# Tuning a minibinder against a bacterial microcompartment protein

The starting design is an 85-residue minibinder that lies strand to strand against its target, a bacterial microcompartment domain-containing protein. Every structure and binding outcome here comes from computation, and none from an experiment.

Target sequence: MSQKDGAALGILTITPSEASIIAADIAVKAGDIKLGFLDRFSGSLVVIGEISSVESAVKQVTIGLERILHFSVTPAITYT

Starting design: DPPAFLVVMVFLFADGRVEVVVMIFRPPDDDDEDPPSDEEIRRPIRRAKALLERYASDDGIAELEKAGFTPEQLEALRRAAEELN

The predicted pose of the binder on its target:
């Protein structure tokens, strides 16, 4: 009942917007998460689940999109 | 439009603590690895805030209760929706 007992939301916005469908497919296959929202025209999606499941889903989406869209690693900014 | 991938993760810990992480992924410029500008950070946060407000509504809270969120996590989400900027 450590950090794994918590929940998370991952809010993803992707350009080109059509790639959001690919991201959603990766996310649901990578973890035990629920898609709370998907809009392929805006490129937005929300993934919901336990912290570890959402982290896993976002990580796999990042890996998949880096290969497809040739992204670089970008700094993270933490708010608490 | 150049490709981009923007992530806002909202962690709702069991003890009621909230953590927000913003990640920005974009193609590298020719030789520019500078950090994102204030507007590049704030735009995805504004979008995330709007979506969090949807889940902080009465209907959204009911949905999250069905998903197993605890009362402490739901209060933390409401606080995050108000404080995220």
């Amino acid at each position: 009942m450590s950090q794994k007992d918590g929940a998370a939301l991952g809010i993803l916005t992707i350009t080109p917007s059509e790639a959001s469908i690919i991201a959603a497919d990766i996310a649901v296959k990578a973890g035990d998460i629920k898609l709370g929202f998907l809009d392929r025209f805006s490129g937005s999606l929300v993934v919901i689940g336990e912290i570890s499941s959402v982290e896993s889903a976002v990580k796999q989406v990042t890996i998949g999109l880096e290969r497809i869209l040739h992204f670089s690693v970008t700094p993270a900014i933490t708010y608490t | 439009d150049p490709p981009a991938f923007l992530v806002v993760m909202v962690f709702l810990f069991a003890d009621g603590r909230v953590e927000v992480v913003v990640m920005i992924f974009r193609p590298p410029d020719d030789d520019d690895e500078d950090p994102p500008s204030d507007e590049e950070i704030r735009r995805p946060i504004r979008r995330a805030k709007a979506l969090l407000e949807r889940y902080a509504s009465d209907d959204g809270i009911a949905e999250l209760e069905k998903a197993g969120f605890t009362p402490e996590q739901l209060e933390a989400l409401r606080r995050a929706a108000e404080e995220l900027n």

The binder's first strand forms a ladder of backbone hydrogen bonds with target Ala7, Leu9, Ile11, Thr13 and Thr15. Its second strand runs along the stretch from target Ser72 to Tyr79, and its first helix lies over target strand residues such as Ile11, Phe37 and Val46.

Each candidate makes one substitution in the incumbent, the best design so far, and is judged against it.

## L52V

In silico, L52V should lower affinity for the target. Leu52, in the binder's first helix, only grazes target Leu9 and Ile11. Valine settles against Ile11, but binder Phe5 and Met9 lose some of their packing. Those distant losses may outweigh the local gain. The starting design stays.

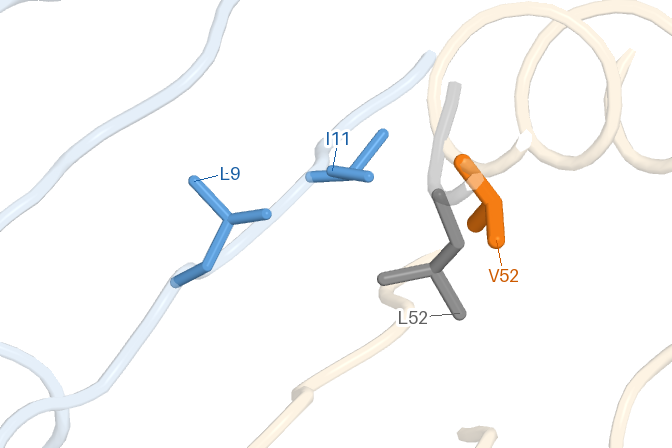
L52V beside target Leu9 and Ile11, with the old side chain in gray, the new one in orange and target residues in blue, as in all close-ups. Dashes in these pictures mark polar contacts in a single prediction; the description keeps to bonds found in a majority of the models.

## M23L

The binder is changed by M23L, and weaker binding is predicted. Met23, on the second strand, rests on target Ala76. Leucine instead meets target Thr62, Val73 and Pro75 in a shifted pose, and the backbone bond from binder Ala4 to target Thr15 is lost. A branched side chain may fit less easily here than flexible methionine.

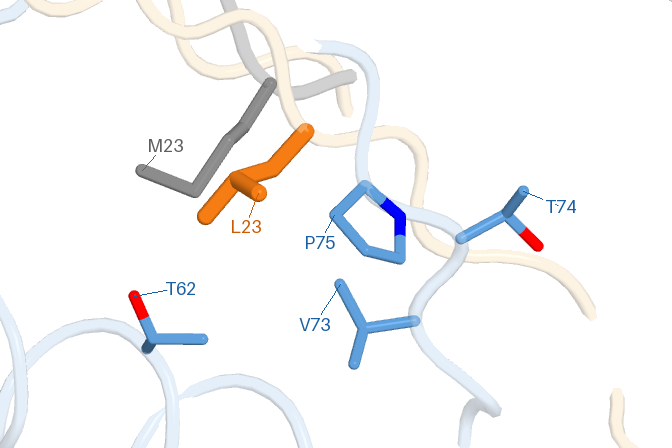
M23L with target Thr62, Val73, Thr74 and Pro75, the old binder laid onto the new pose.

## L6A

Compared with the incumbent, L6A produces tighter predicted binding. Leucine and alanine make the same first-strand backbone bond to target Thr13. Elsewhere, binder Tyr55 picks up target Val46 and binder Leu84 picks up target Tyr79, while some other packing fades. Removing bulk may let the surfaces settle together, though the contacts give no clear cause. L6A is carried forward.

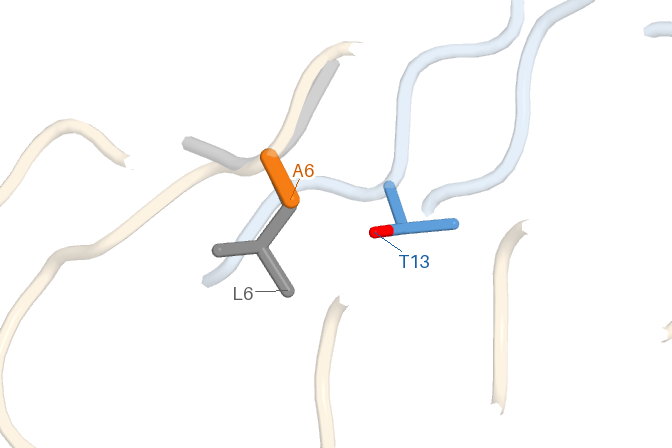
L6A next to target Thr13.

## V21T

Grafting V21T onto the incumbent leaves its predicted grip about the same. Val21, on the second strand, only brushes target Ile77 and Thr78, and threonine is similarly distant from these and Ala76. The two side chains have nearly the same shape, and the added hydroxyl finds no target partner. Valine stays.

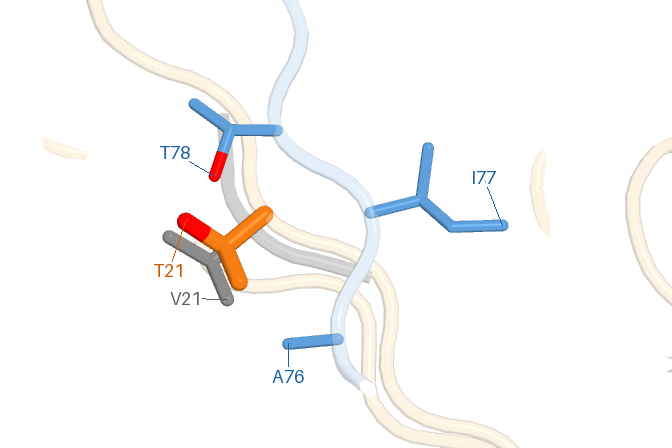
V21T near target Ala76, Ile77 and Thr78.

## F13M

In the model, F13M should make little difference to affinity. Phe13, on the binder's first strand, leans on target Ile51. Methionine preserves that contact and also reaches target Lys4. This suggests that a hydrophobic side chain can serve here without being aromatic, but with no clear gain the incumbent stands.

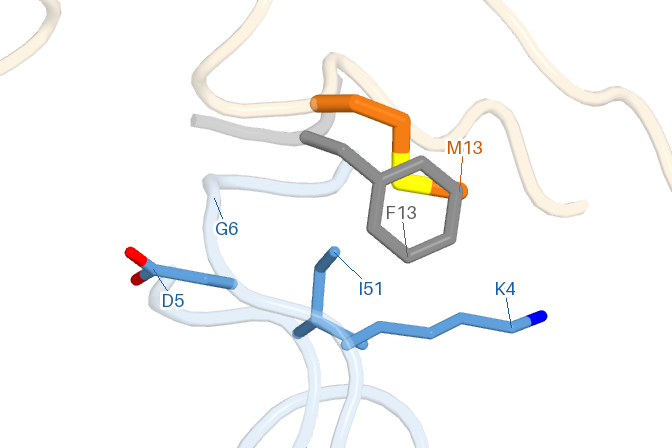
F13M with target Lys4, Asp5, Gly6 and Ile51.

## I24T

With I24T, the prediction is stronger binding. Ile24, on the second strand, bonds to target Thr74 through its backbone alone. Threonine retains that pairing and adds a side-chain hydrogen bond to the same residue. Here a hydroxyl has a partner within reach, which plausibly accounts for the gain. I24T joins L6A in the incumbent.

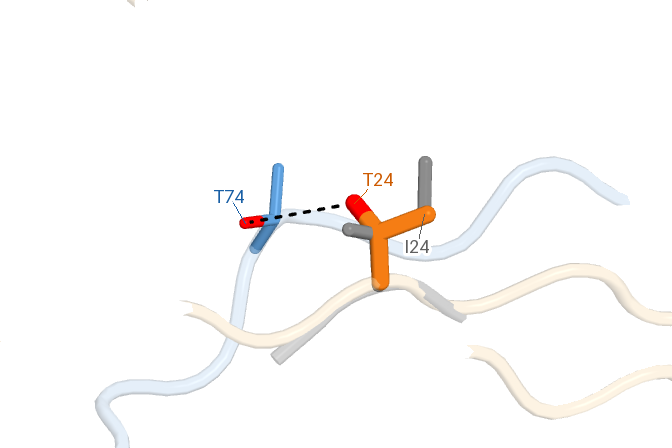
I24T beside target Thr74.

## F13R

Set against the incumbent, F13R gives looser predicted binding. Arginine still lies on target Ile51, as phenylalanine does, but the neighboring backbone bond between binder Ala14 and target Asp5 disappears. Since methionine is tolerated here, the likely trouble is a charge beside a hydrophobic patch, rather than loss of the ring.

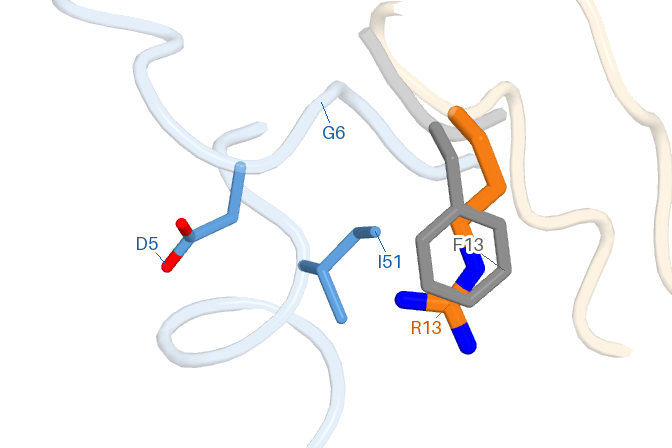
F13R with target Asp5, Gly6 and Ile51.

## P2K

Adding P2K leaves the modelled hold on the target essentially unchanged. Pro2 sits in the loop at the binder's N-terminus and hardly reaches target Thr15. Lysine does no more, so its charge seems to have nothing to work with. It is not adopted.

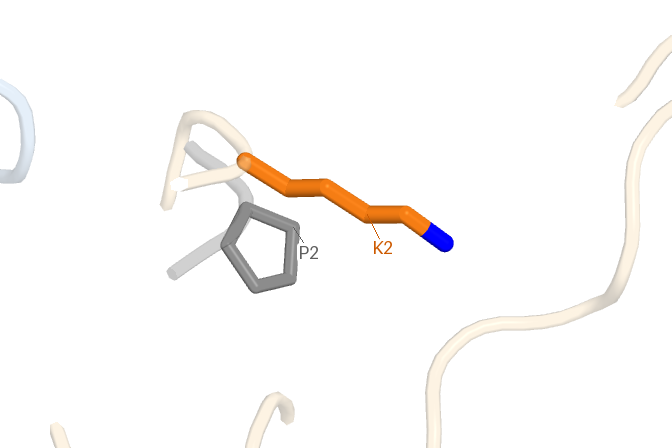
P2K, with no target residue close enough to be drawn.

## E83T

By computation, E83T should leave affinity about where it is. Glu83, in the binder's third helix, skims target Thr80, while threonine has no lasting contact with the target. So faint an interaction apparently costs little to give up. The incumbent is unchanged.

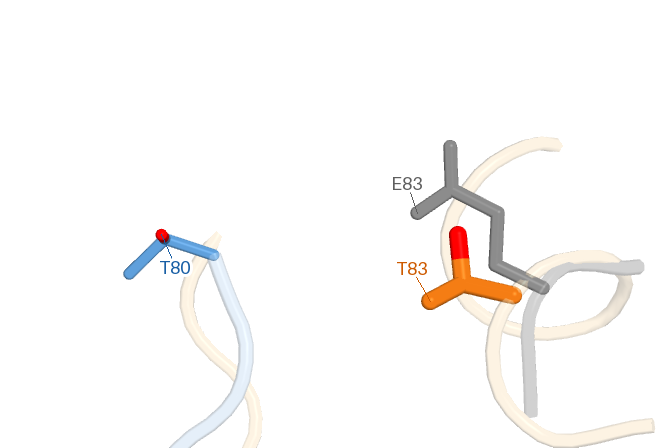
E83T near target Thr80.

## V22N

The binder takes V22N, and impaired binding is the predicted result. Val22, on the second strand, makes a backbone bond with target Ile77 and packs against target Tyr79. Asparagine loses both and merely skirts target Ala76, Ile77 and Thr78. Valine favors strands and offers a nonpolar surface to the aromatic ring, and asparagine probably falls short on both counts.

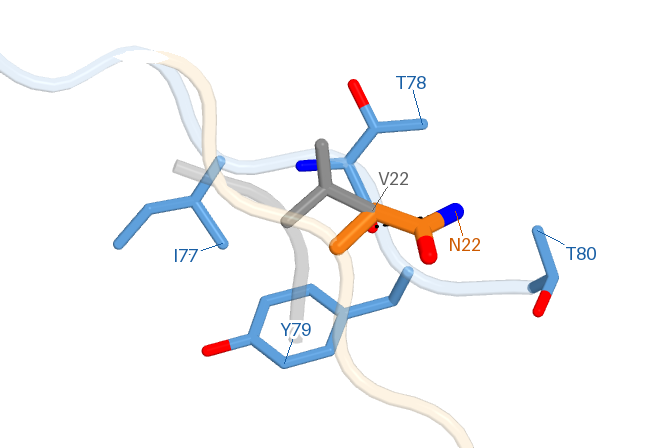
V22N with target Ile77, Thr78, Tyr79 and Thr80.

## L64R

Relative to the incumbent, L64R produces much looser predicted binding. Leu64, in the second helix, only just meets target Ile48, and arginine makes no stable target contact. Binder Pro44 also loses its bond to target Thr13, and binder Leu51 leaves target Ile11. The faint original contact cannot explain such a drop. Leucine may help hold the binder's helices in place, a job a charged residue would do poorly.

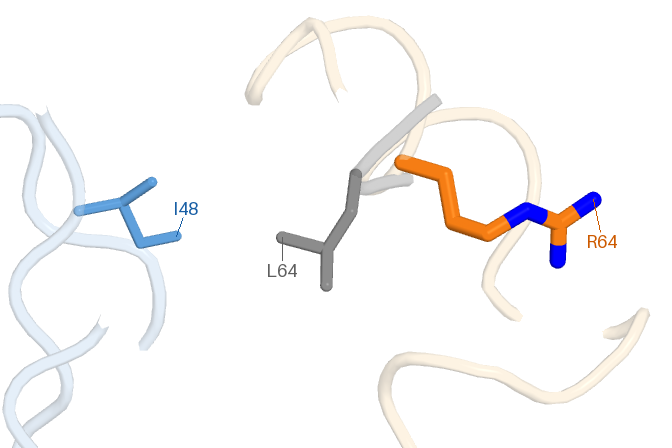
L64R near target Ile48.

## Q73N

Introducing Q73N sharply loosens the predicted grip. In the incumbent, Gln73 reaches from the third helix to hydrogen-bond with target Gln3. Asparagine loses that bond and just brushes target Ala7, while binder Arg54 comes off target Phe37. Both side chains end in an amide, so the loss of one carbon's reach is the likely problem.

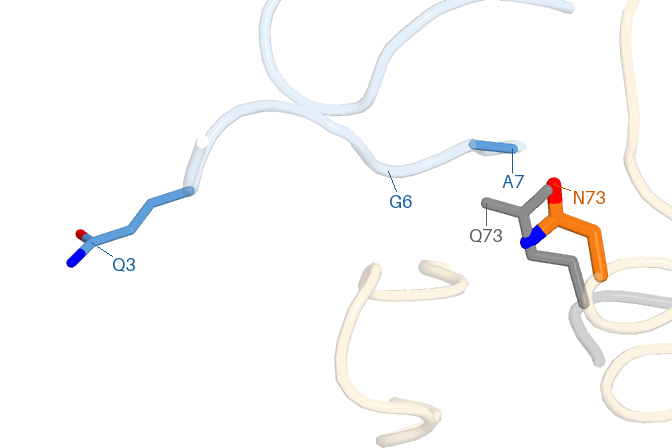
Q73N with target Gln3, Gly6 and Ala7.

## P2L

In silico, P2L should barely alter affinity. Like proline, leucine has only a glancing contact with target Thr15. With charged and hydrophobic replacements both making little difference, this loop position appears to lie outside the working interface. Proline stays.

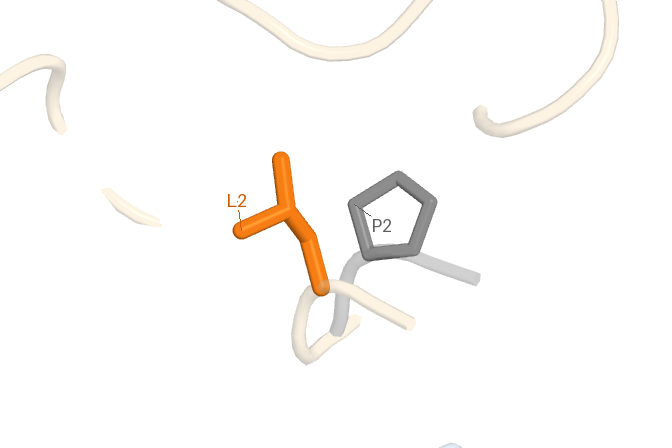
P2L, with no target residue near enough to show.

## L12Y

The binder is changed by L12Y, and a large loss of binding is predicted. Leu12, on the first strand, makes a backbone bond with target Ala7. Tyrosine keeps it and adds packing on Ala7, but binder Tyr55 and Phe69 both lose contact with target Leu9. The larger ring probably crowds its neighbors out of a more valuable hydrophobic cluster.

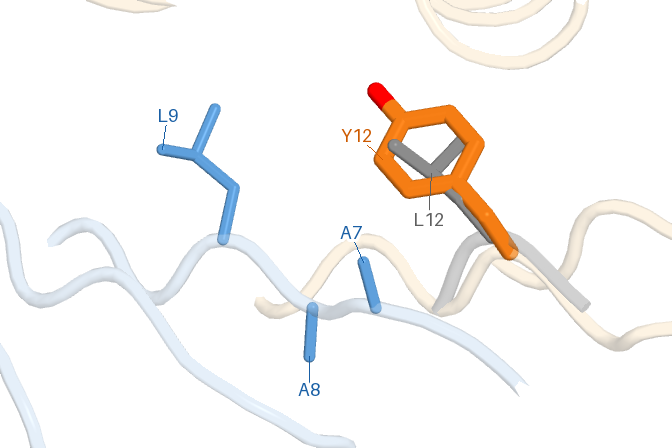
L12Y with target Ala7, Ala8 and Leu9.

## P44L

Compared with the incumbent, P44L yields tighter modelled binding. Pro44, in the first helix, contributes a backbone bond to target Thr13. Leucine preserves it and extends its side chain onto target Thr13 and Ile14. That added packing seems to more than repay the loss of the bond between binder Ala14 and target Asp5. P44L is carried forward alongside L6A and I24T.

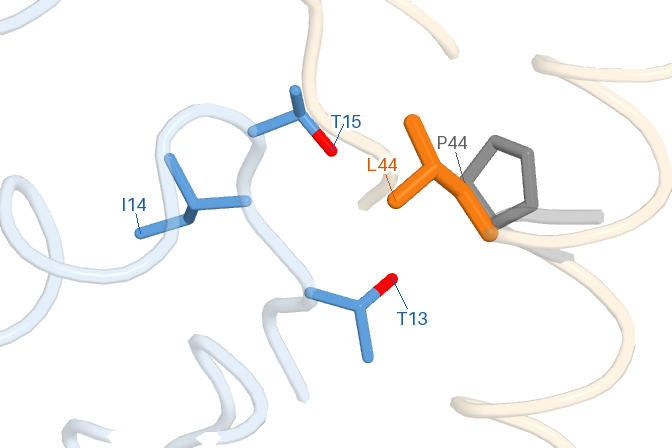
P44L with target Thr13, Ile14 and Thr15.

## R47E

Grafting R47E onto the incumbent greatly weakens its predicted hold. Arg47, in the first helix, lies against target Thr13 and hydrogen-bonds to the backbone of target Ser42. Glutamate keeps only the Thr13 contact. Arginine can donate a hydrogen bond to a backbone carbonyl, whereas the shorter, negatively charged glutamate cannot, which likely explains the drop.

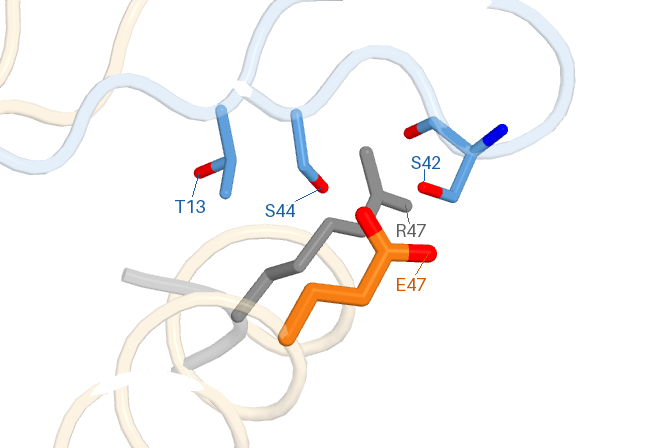
R47E with target Thr13, Ser42 and Ser44.

## F5V

According to the model, F5V should lower affinity steeply. Phe5, on the first strand, nestles among target Ile14, Thr62 and Leu65. Valine instead meets target Pro16, Ala19 and Phe71 in a shifted pose. The strand slips register, with binder Ala6 bonding to target Thr15 in place of Thr13. The large ring appears to be an anchor that keeps the strands aligned.

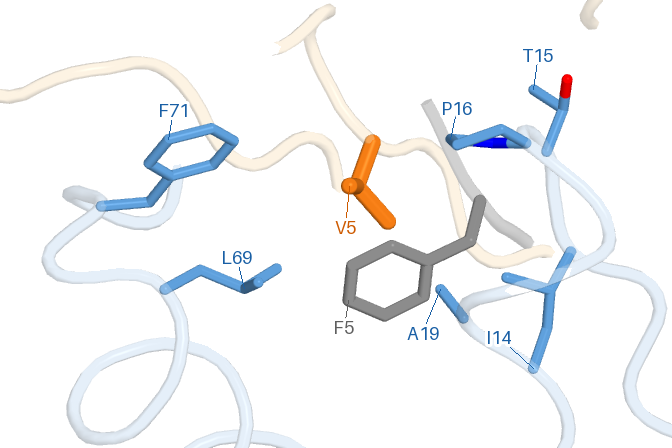
F5V with target Ile14, Thr15, Pro16, Ala19, Leu69 and Phe71, the old binder laid onto the new pose.

## A6V

With A6V, no net effect on binding is predicted. Valine makes the same backbone bond to target Thr13 as alanine. Given the earlier gain from removing leucine, this first-strand position seems to suit short side chains, with room for a small branch. Alanine stays.

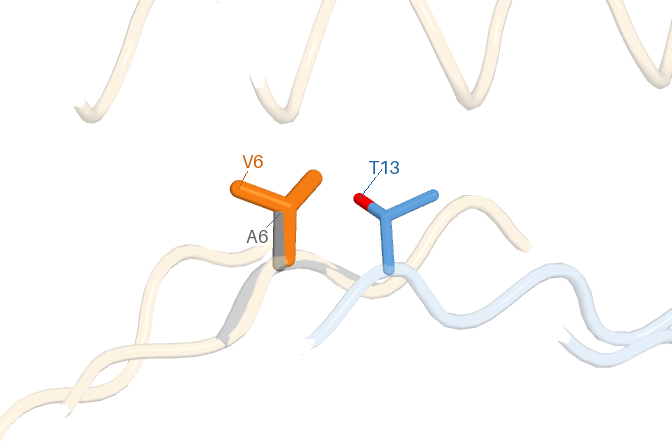
A6V next to target Thr13.

## What this target wants from a binder

The best design overall carries L6A, I24T and P44L. It is predicted to bind far better than the starting design, and its interface is modelled with confidence.

Final design: DPPAFAVVMVFLFADGRVEVVVMTFRPPDDDDEDPPSDEEIRRLIRRAKALLERYASDDGIAELEKAGFTPEQLEALRRAAEELN

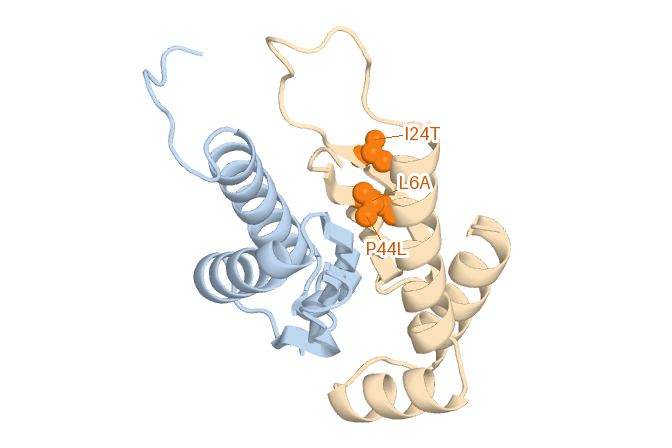
The final complex, with the target in pale blue, the binder in pale orange and the side chains that differ from the start as orange spheres.

The predictions favor a binder strand paired in register with target Ala7 through Thr15. Along it, they favor a large hydrophobic anchor at binder position 5, a short side chain at 6, leucine over tyrosine at 12, and phenylalanine or methionine at 13 against target Ile51.

They also favor a first helix that covers the target's strands. Binder Leu44 meets target Thr13 and Ile14, and binder Arg47 reaches the backbone of target Ser42. Binder Leu51, Leu52, Tyr55 and Phe69 together spread over target Leu9, Ile11, Phe37, Val46 and Ile48.

On the second strand, the preferred residues are valine at 22, methionine at 23 and threonine at 24. Their contacts, including the Thr74 hydrogen bond, are not among the main ones in the final model, so the reasons are less certain. The same holds for Leu64 and Gln73, although replacing either carries a large predicted cost.

The changes to avoid, by these predictions, are shrinking the anchor, crowding the cluster around target Leu9, putting arginine in place of hydrophobic residues at 13 or 64, and losing the reach of Arg47 or Gln73. Binder positions 2, 21 and 83 lie at the margins and appear tolerant of the substitutions tried.